# Antibody Fv mutations at a phage tail collar domain interface

Target, a phage tail collar domain-containing protein from Enterobacterales (possibly a single domain): MRKEKSSCQSGRWGGIDNYPIGSPIPWPSTTPPPGYFVMAGQRFSCGSYPQLARAYPGCVLPDLRGVFIRGLDNDRGQDPGRTILSFQADQSNMTASYGGALHGHHRGMTYYYPGGQEVRPKNVAFNYIVKAG

Starting Fv: VH: QVQLLESGGGLVQPGRSLRLSCAASGFTVSKEDMHWVRQPPGKGLEWVSGSFSRSGSTVYADSVKGRFTISRDSAKNSLHLQMNSLRVEDTALYYCAKEDIVPIEGGSIPGGLAIWGQGTMVTVSS VL: AIRMTQSPSSLSASVGDRVTITCRASQSVSTLLNWYQQKPGKAPNLLIYAASSLQSGVPSRFSGSGSGTDFTLTISSLQPEDFATYYCQQVYDDPYTFGGGTKVEIK

Computed backbone of the complex, before any changes:
């Protein structure tokens, strides 16, 4: 069994104060706690937030509004060619039917567009926040 | 077309106030990082103040802190600089500028002040 | 505040010359350094961001290099339109200070 050392400063363990600086945290309110930023693509001062700057060296937070976080592929082959923090747009594939054409008896592939809406799972919206330092 | 147009400069006596305006077209000021930069006649550029979208943070050069206030007006799509307790050394051409944010591999970075206005002249003289 | 020292403060050069301008920060600014060109009576024009990234529309004769405290702007073959004043700016920590400028003049 491995015991994790905590700071000797409080009796609270596993609270929000223990999150690594730079980790996105789901937050169920529009107002972050003091010391946290909503991750909305904003720049921050590297000198004022040196620990956050180590996680995000350009001192610009990712814009996580309206997107899902996806695990980096790491050569698994499920999402190849991805780099850490890269953006990936939604993908809407055309659908096709075989043998049933709008042109009567001719056999062909008919392609249908899904109408402009992204394909997405059911979800519940949280803010993503980050501990600033 | 993306443009910035400064106004509100003029000749004022020390100790008085001025309010500068910067009208933006082609983008929404409230969504962008905006700055004031000044240039005294015959001298170099001096950063004055910045207003950062989303965080709501405002930052100031030490020489103007406590006297100048940067603000935005969403309804007019404009940036403003309220300048109080003006001094002779505040005499300068005042530029409004928009900072880009540039996506790169592994995140995003500040892309510099890509859009500038023409400037508005502030002269502080007895 | 992070002090930015440009060198030289002025230089004279001929069309076709290779020109090098340096910028030194009083502490590390990583790669968060921009270069601007300013002609008399005009607003500054962004040339380089992030130390070495060329802004869209800027001629390829301009290049930037460096990280940490020492940065260089290079003009590989000076053109008549390049006679101007050049400024660096750190954007690592507020206040986001400019260098003092380098005036490039016709010899």
């Amino acid at each position: 069994m491995r015991k994790e050392k905590s700071s000797c400063q409080s009796g609270r363990w596993g609270g929000i104060d223990n999150y690594p600086i730079g980790s996105p945290i789901p937050w169920p309110s529009t107002t972050p706690p003091p010391g946290y930023f909503v991750m909305a693509g904003q720049r921050f001062s590297c000198g004022s937030y040196p620990q956050l700057a180590r996680a995000y060296p350009g001192c610009v937070l990712p814009d996580l509004r309206g997107v899902f976080i996806r695990g980096l592929d790491n050569d698994r082959g499920q999402d190849p060619g991805r780099t850490i923090l890269s953006f990936q747009a939604d993908q809407s594939n055309m659908t096709a039917s075989y043998g049933g054409a709008l042109h009567g008896h001719h056999r062909g592939m008919t392609y249908y567009y899904p109408g402009g809406q992204e394909v997405r799972p059911k979800n519940v919206a949280f803010n993503y926040i980050v501990k600033a330092g | 077309q993306v443009q910035l147009l400064e106004s509100g400069g003029g000749l004022v006596q020390p100790g008085r106030s001025l309010r500068l305006s910067c009208a933006a077209s082609g983008f929404t000021v409230s969504k962008e990082d905006m700055h004031w930069v000044r240039q005294p006649p015959g001298k170099g550029l001096e950063w004055v103040s910045g207003s950062f979208s989303r965080s709501g943070s405002t930052v100031y050069a030490d020489s103007v802190k406590g006297r100048f206030t940067i603000s935005r007006d969403s309804a007019k799509n404009s940036l403003h600089l309220q300048m109080n307790s003006l001094r002779v050394e505040d005499t300068a051409l005042y530029y409004c500028a928009k900072e880009d944010i540039v996506p790169i591999e592994g995140g995003s970075i500040p892309g510099g002040l890509a859009i500038w206005g023409q400037g508005t002249m502030v002269t502080v003289s007895s | 505040a992070i002090r930015m020292t440009q060198s030289p403060s002025s230089l004279s050069a001929s069309v076709g010359d290779r020109v090098t301008i340096t910028c030194r920060a009083s502490q590390s600014v990583s790669t968060l350094l921009n270069w601007y060109q300013q002609k008399p009576g005009k607003a500054p024009n962004l040339l380089i961001y992030a130390a070495s990234s060329l802004q869209s529309g800027v001629p390829s004769r301009f290049s930037g290099s460096g990280s940490g405290t020492d940065f260089t702007l290079t003009i590989s073959s000076l053109q008549p339109e390049d006679f101007a004043t050049y400024y660096c700016q750190q954007v690592y920590d507020d206040p986001y200070t400019f260098g003092g400028g380098t005036k490039v003049e016709i010899k």

The site consisted mostly of loops, including Ala40–Arg43, Pro57–Val60, Arg65 and Thr83–Leu85, along with strand residue Val38 and helical Cys46–Ser48. H: and L: mark the antibody's heavy and light chains, and unprefixed residues belong to the target. Numbering is sequential along each chain.

All structures and changes in binding came from computation, and none was measured. Each mutant was compared with the parent sequence, the best design up to that point.

## H:p.Phe52Asp/H:p.Gly106Val

This pair was predicted to diminish binding sharply. H:Phe52 in CDR-H2 had packed against Arg43, while H:Gly106 in CDR-H3 had grazed Ile84 and Leu85. The mutant could not be placed reliably. Aspartate complements arginine's charge, but may have been a poor substitute for a broad aromatic face.

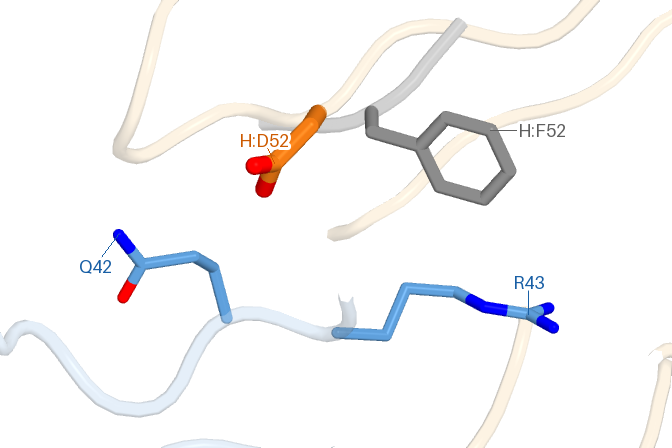
H:p.Phe52Asp near Gln42 and Arg43, with the old side chain gray, the new one orange and target residues blue. These views use one predicted model apiece and draw its polar contacts as dashes; the text counts only contacts that most of the models share.

## H:p.Glu99Leu/L:p.Leu32Pro/L:p.Tyr92His

The triple mutant scored far below the parent sequence, and its pose was uncertain. Leucine removed the salt bridge from H:Glu99 in CDR-H3 to Arg43. L:Tyr92 in CDR-L3 had packed and hydrogen-bonded with Cys46, and L:Leu32 in CDR-L1 had brushed Cys46 and Pro57–Cys59. The lost charge or a proline-distorted loop could have been responsible.

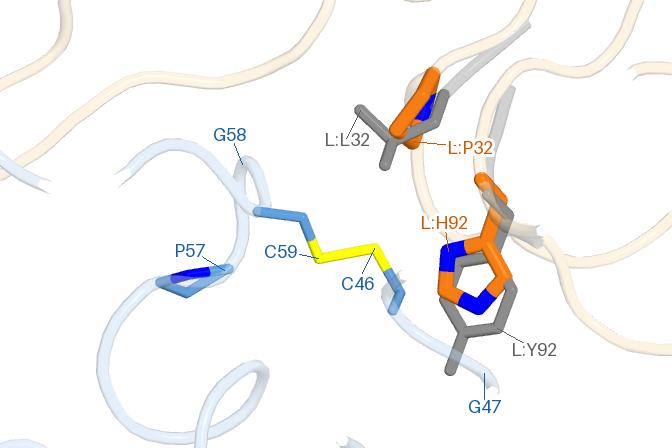
L:p.Tyr92His/L:p.Leu32Pro overlaid on the parent pose, beside Cys46, Gly47 and Pro57–Cys59.

## H:p.Arg54Leu/H:p.Glu99Gln

These mutations were predicted to diminish binding, and gave no dependable pose. H:Arg54 in CDR-H2 had lain against Ala40, Gln42 and the like-charged Arg65. Any repulsion relieved by leucine was perhaps outweighed by neutralizing H:Glu99, since glutamine cannot form a salt bridge.

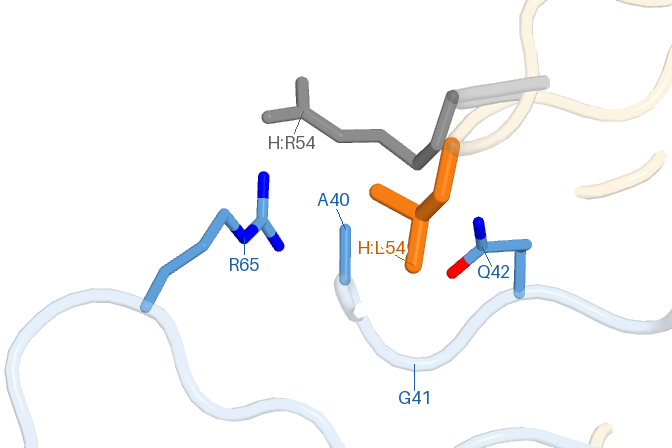
H:p.Arg54Leu with Ala40, Gly41, Gln42 and Arg65.

## H:p.Gly106Asp/L:p.Leu32Asp

With both aspartates, the mutant scored far below the parent sequence. Its placement was unresolved, but the original residues had bordered largely nonpolar patches, Ile84–Leu85 and Pro57–Cys59 respectively. Burying an unpaired charge at either was plausibly costly.

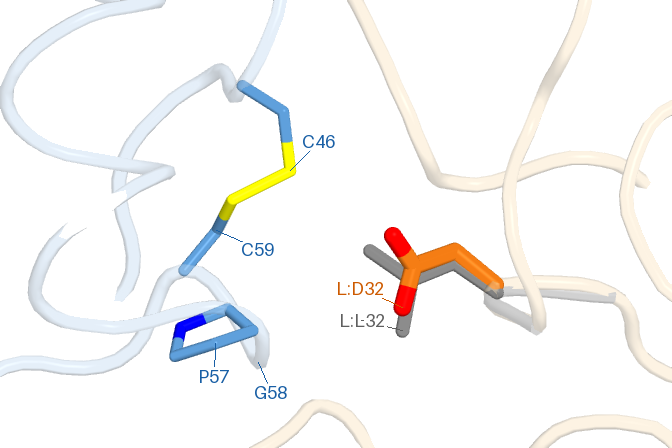
L:p.Leu32Asp superimposed on the parent pose, near Cys46 and Pro57–Cys59.

## H:p.Glu105Pro

This mutation left predicted binding essentially unchanged. H:Glu105 in CDR-H3 had packed against Thr83, whereas proline made no lasting contact. Elsewhere, H:Arg54 reached Gly41 and H:Ser55 reached Gln42. The Thr83 contact thus appeared dispensable or easily offset.

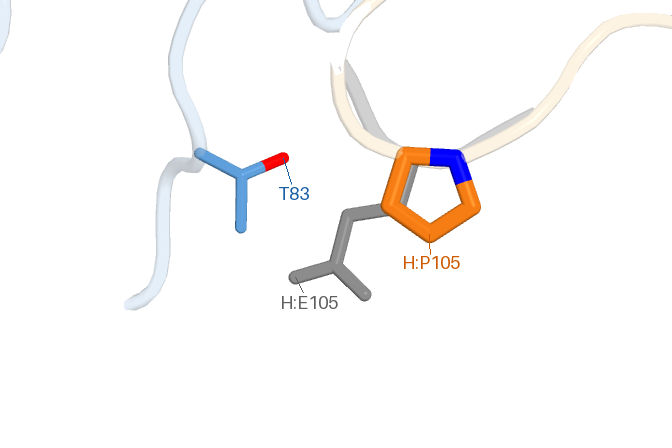
H:p.Glu105Pro and Thr83.

## H:p.Ser53Arg

Arginine at this CDR-H2 position was predicted to boost binding, and the mutant became the parent sequence. Serine had skimmed Gln42, and arginine only skimmed Gly41 and Gln42. L:Tyr92 gained packing against Gly47, while H:Ile101 lost contact with Arg43. These small shifts did not clearly explain the gain.

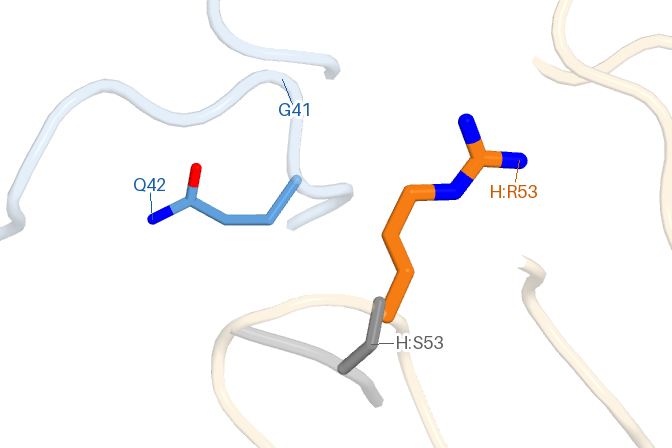
H:p.Ser53Arg beside Gly41 and Gln42.

## H:p.Glu99Gln/H:p.Ile101Tyr/H:p.Glu105Thr

A steep drop in binding was predicted for this CDR-H3 combination, which yielded no trustworthy pose. The Arg43 salt bridge was again removed, and tyrosine may have crowded Val60, where H:Ile101 had packed. The change facing Thr83 seemed a less likely cause, given that proline had been tolerated there.

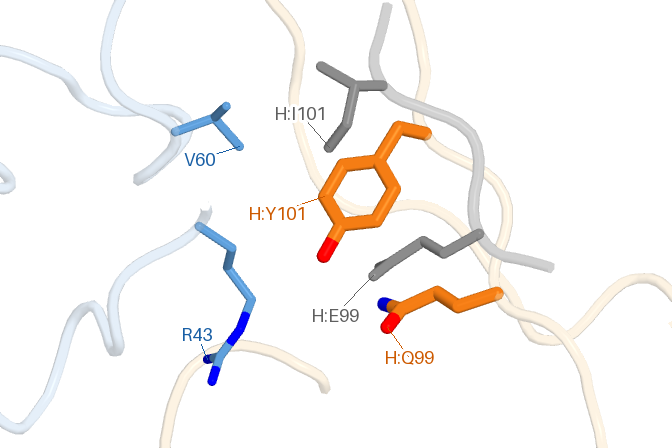
H:p.Ile101Tyr/H:p.Glu99Gln with Arg43 and Val60.

## H:p.Arg54Phe/H:p.Gly106Asn

This double mutant scored above the parent sequence and replaced it. H:Phe54 kept the packing against Ala40 and Arg65, added Val38 and removed the like-charge pairing. H:Asn106 rested on Ile84, which glycine had hardly reached. H:Arg53 also settled against Gln42 and H:Glu105 formed a backbone hydrogen bond to Thr83, although L:Tyr96 lost a hydrogen bond to Arg43. Either mutation, both uncharged and adding packing, could have supplied the gain.

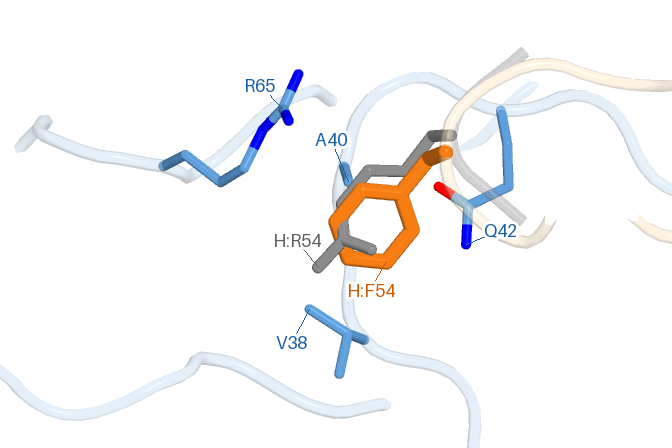
H:p.Arg54Phe among Val38, Ala40, Gln42 and Arg65.

## H:p.Arg53Ser/H:p.Ile109Thr/L:p.Tyr92Trp

Together, these scored about level with the parent sequence and were not retained. H:Thr109 in CDR-H3 kept isoleucine's packing against Gly58 and added a hydrogen bond to its backbone. L:Trp92 preserved the Cys46 contacts, bonded backbone to backbone with Gly47, and covered Gly47 and Cys59. However, H:Ser53 left Gln42 and H:Glu105 left Thr83. Reverting the earlier beneficial arginine may have cancelled the gains.

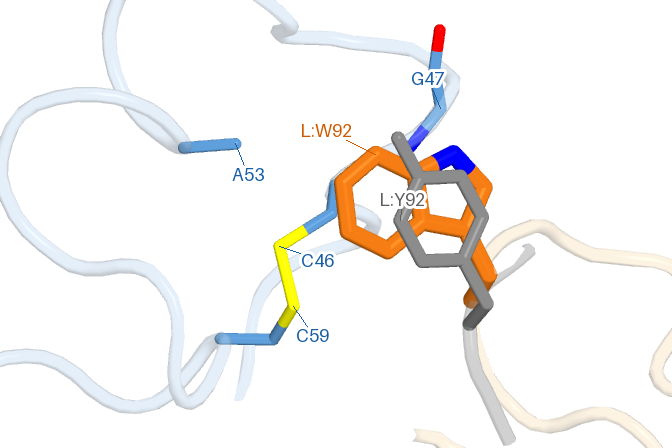
L:p.Tyr92Trp with Cys46, Gly47, Ala53 and Cys59.

## H:p.Arg53Gly/H:p.Phe54Arg/H:p.Asn106Val

Binding was predicted to diminish greatly with this set. H:Gly53 lost Gln42, and H:Arg54 gave up the packing against Val38, Ala40 and Arg65 while restoring positive charge near Arg65. H:Val106 still contacted Ile84, suggesting that the CDR-H2 changes mattered more.

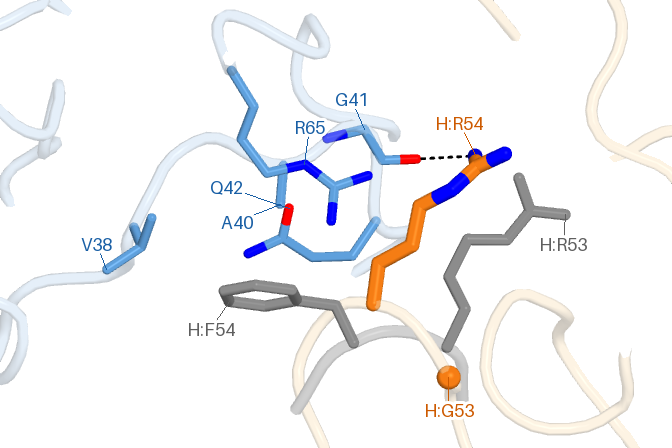
H:p.Phe54Arg/H:p.Arg53Gly near Val38, Ala40–Gln42 and Arg65.

## H:p.Glu105Leu/H:p.Pro110Trp/L:p.Tyr96Lys

This mutant fell far below the parent sequence in score, with no convincing bound arrangement. H:Glu105 had contacted Thr83, H:Pro110 had fitted against Arg43 and Val60, and L:Tyr96 had flanked Arg43. Tryptophan may have been too bulky for proline's place, and lysine may have repelled Arg43.

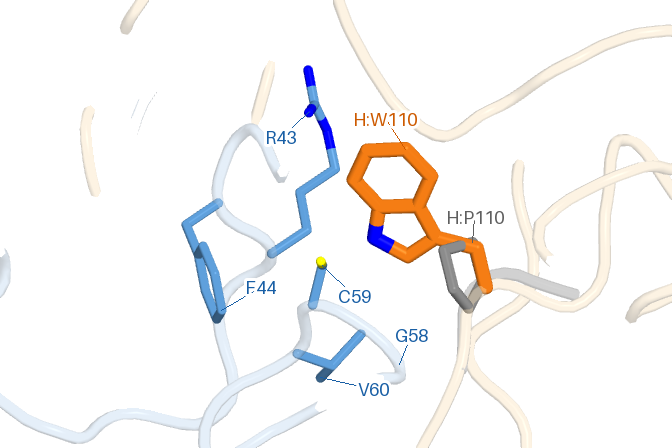
H:p.Pro110Trp with Arg43, Phe44 and Gly58–Val60.

## H:p.Ile101Thr/H:p.Ile109Ser/L:p.Tyr92Trp

The three mutations were predicted to diminish binding substantially. H:Thr101 lost isoleucine's contact with Val60, and H:Ser109 touched Gly58 without the hydrogen bond seen with threonine. L:Trp92 engaged Cys46 and Gly47 but missed Cys59, and H:Glu105 left Thr83. Reduced hydrophobic bulk in CDR-H3 was a likely cause.

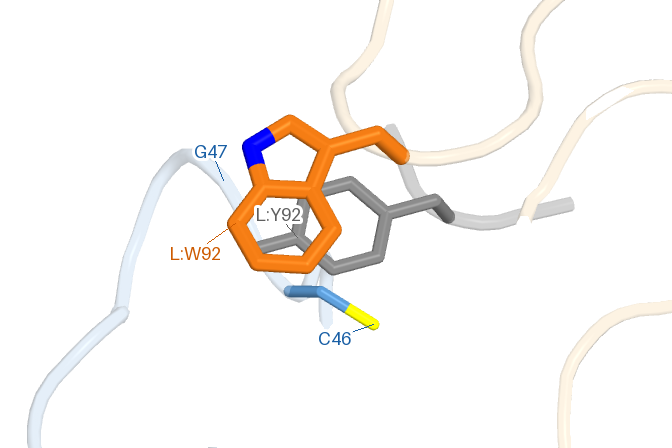
L:p.Tyr92Trp next to Cys46 and Gly47.

## H:p.Ile109Thr/L:p.Leu32Ile/L:p.Tyr92Trp

This combination was predicted to boost binding and was carried forward. H:Thr109 again hydrogen-bonded to the Gly58 backbone, and L:Trp92 covered Cys46, Gly47 and Cys59. L:Ile32 packed against Gly58 and Cys59, which leucine had only brushed, and L:Asp93 gained a hydrogen bond to Ser48. H:Glu105 left Thr83, and H:Glu99 lost packing against Arg43 but kept the salt bridge. The earlier level-scoring mutant with H:Thr109 and L:Trp92 lacked both H:Arg53 and L:Ile32, so either could explain the difference.

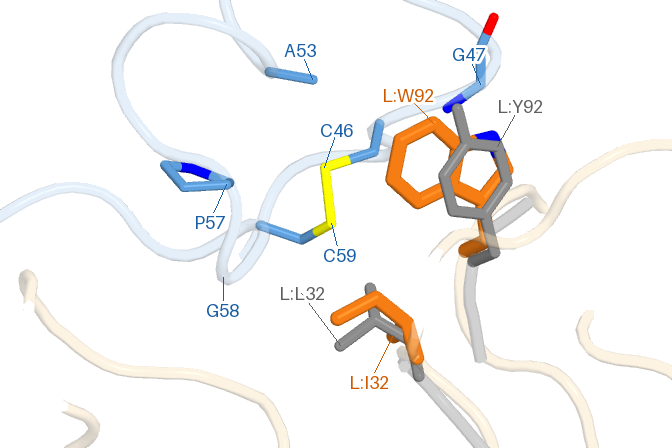
L:p.Tyr92Trp/L:p.Leu32Ile with Cys46, Gly47, Ala53 and Pro57–Cys59.

## H:p.Ser108Pro

The proline mutant scored below the parent sequence. Both serine and proline packed against Val60, but H:Asn106 lost Ile84. Proline's constrained backbone may have shifted this part of CDR-H3.

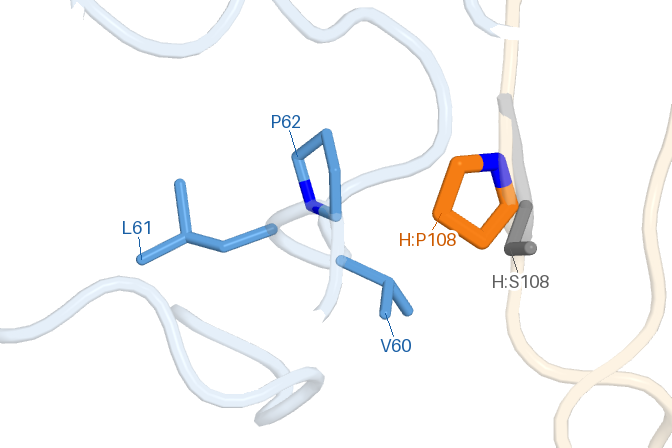
H:p.Ser108Pro beside Val60, Leu61 and Pro62.

## Final design and target preferences

The best design carried H:p.Ser53Arg/H:p.Arg54Phe/H:p.Gly106Asn/H:p.Ile109Thr/L:p.Leu32Ile/L:p.Tyr92Trp. It scored far above the starting Fv, and its interface was modelled with moderate confidence.

Final Fv: VH: QVQLLESGGGLVQPGRSLRLSCAASGFTVSKEDMHWVRQPPGKGLEWVSGSFRFSGSTVYADSVKGRFTISRDSAKNSLHLQMNSLRVEDTALYYCAKEDIVPIENGSTPGGLAIWGQGTMVTVSS VL: AIRMTQSPSSLSASVGDRVTITCRASQSVSTILNWYQQKPGKAPNLLIYAASSLQSGVPSRFSGSGSGTDFTLTISSLQPEDFATYYCQQVWDDPYTFGGGTKVEIK

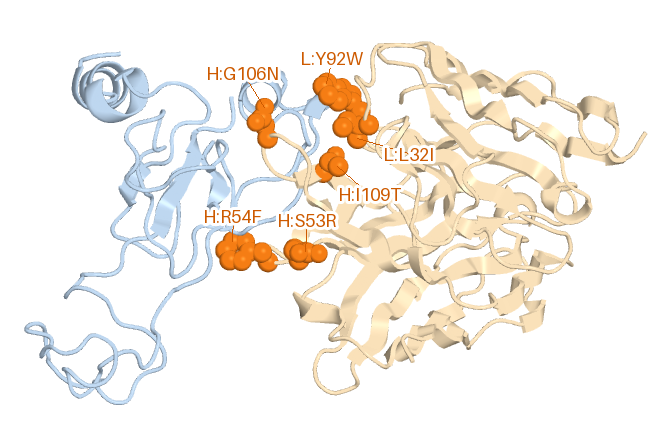
The final complex, with the target pale blue, the binder pale orange and side chains differing from the start as orange spheres.

The predictions favored enclosing Arg43 with an acidic partner, H:Glu99, and the rings of H:Phe52, H:Pro110 and L:Tyr96. Beside it, they favored H:Arg53 at Gln42 and an uncharged aromatic, H:Phe54, over Val38, Ala40 and Arg65. Gly58–Val60 suited branched side chains: nonpolar H:Ile101 and L:Ile32, and hydrogen-bonding H:Thr109. Ser45–Ser48 accepted L:Trp92 and hydrogen bonds from CDR-L3, while Ile84 accommodated neutral H:Asn106.

The predictions disfavored neutralizing H:Glu99, placing positive charge at H:54 or L:96, putting aspartate against the nonpolar patches, resizing H:Ile101 or H:Pro110, and introducing proline at H:108. Apart from H:Arg53 and that proline, these preferences were inferred from contacts and combined mutations, so individual contributions remained uncertain.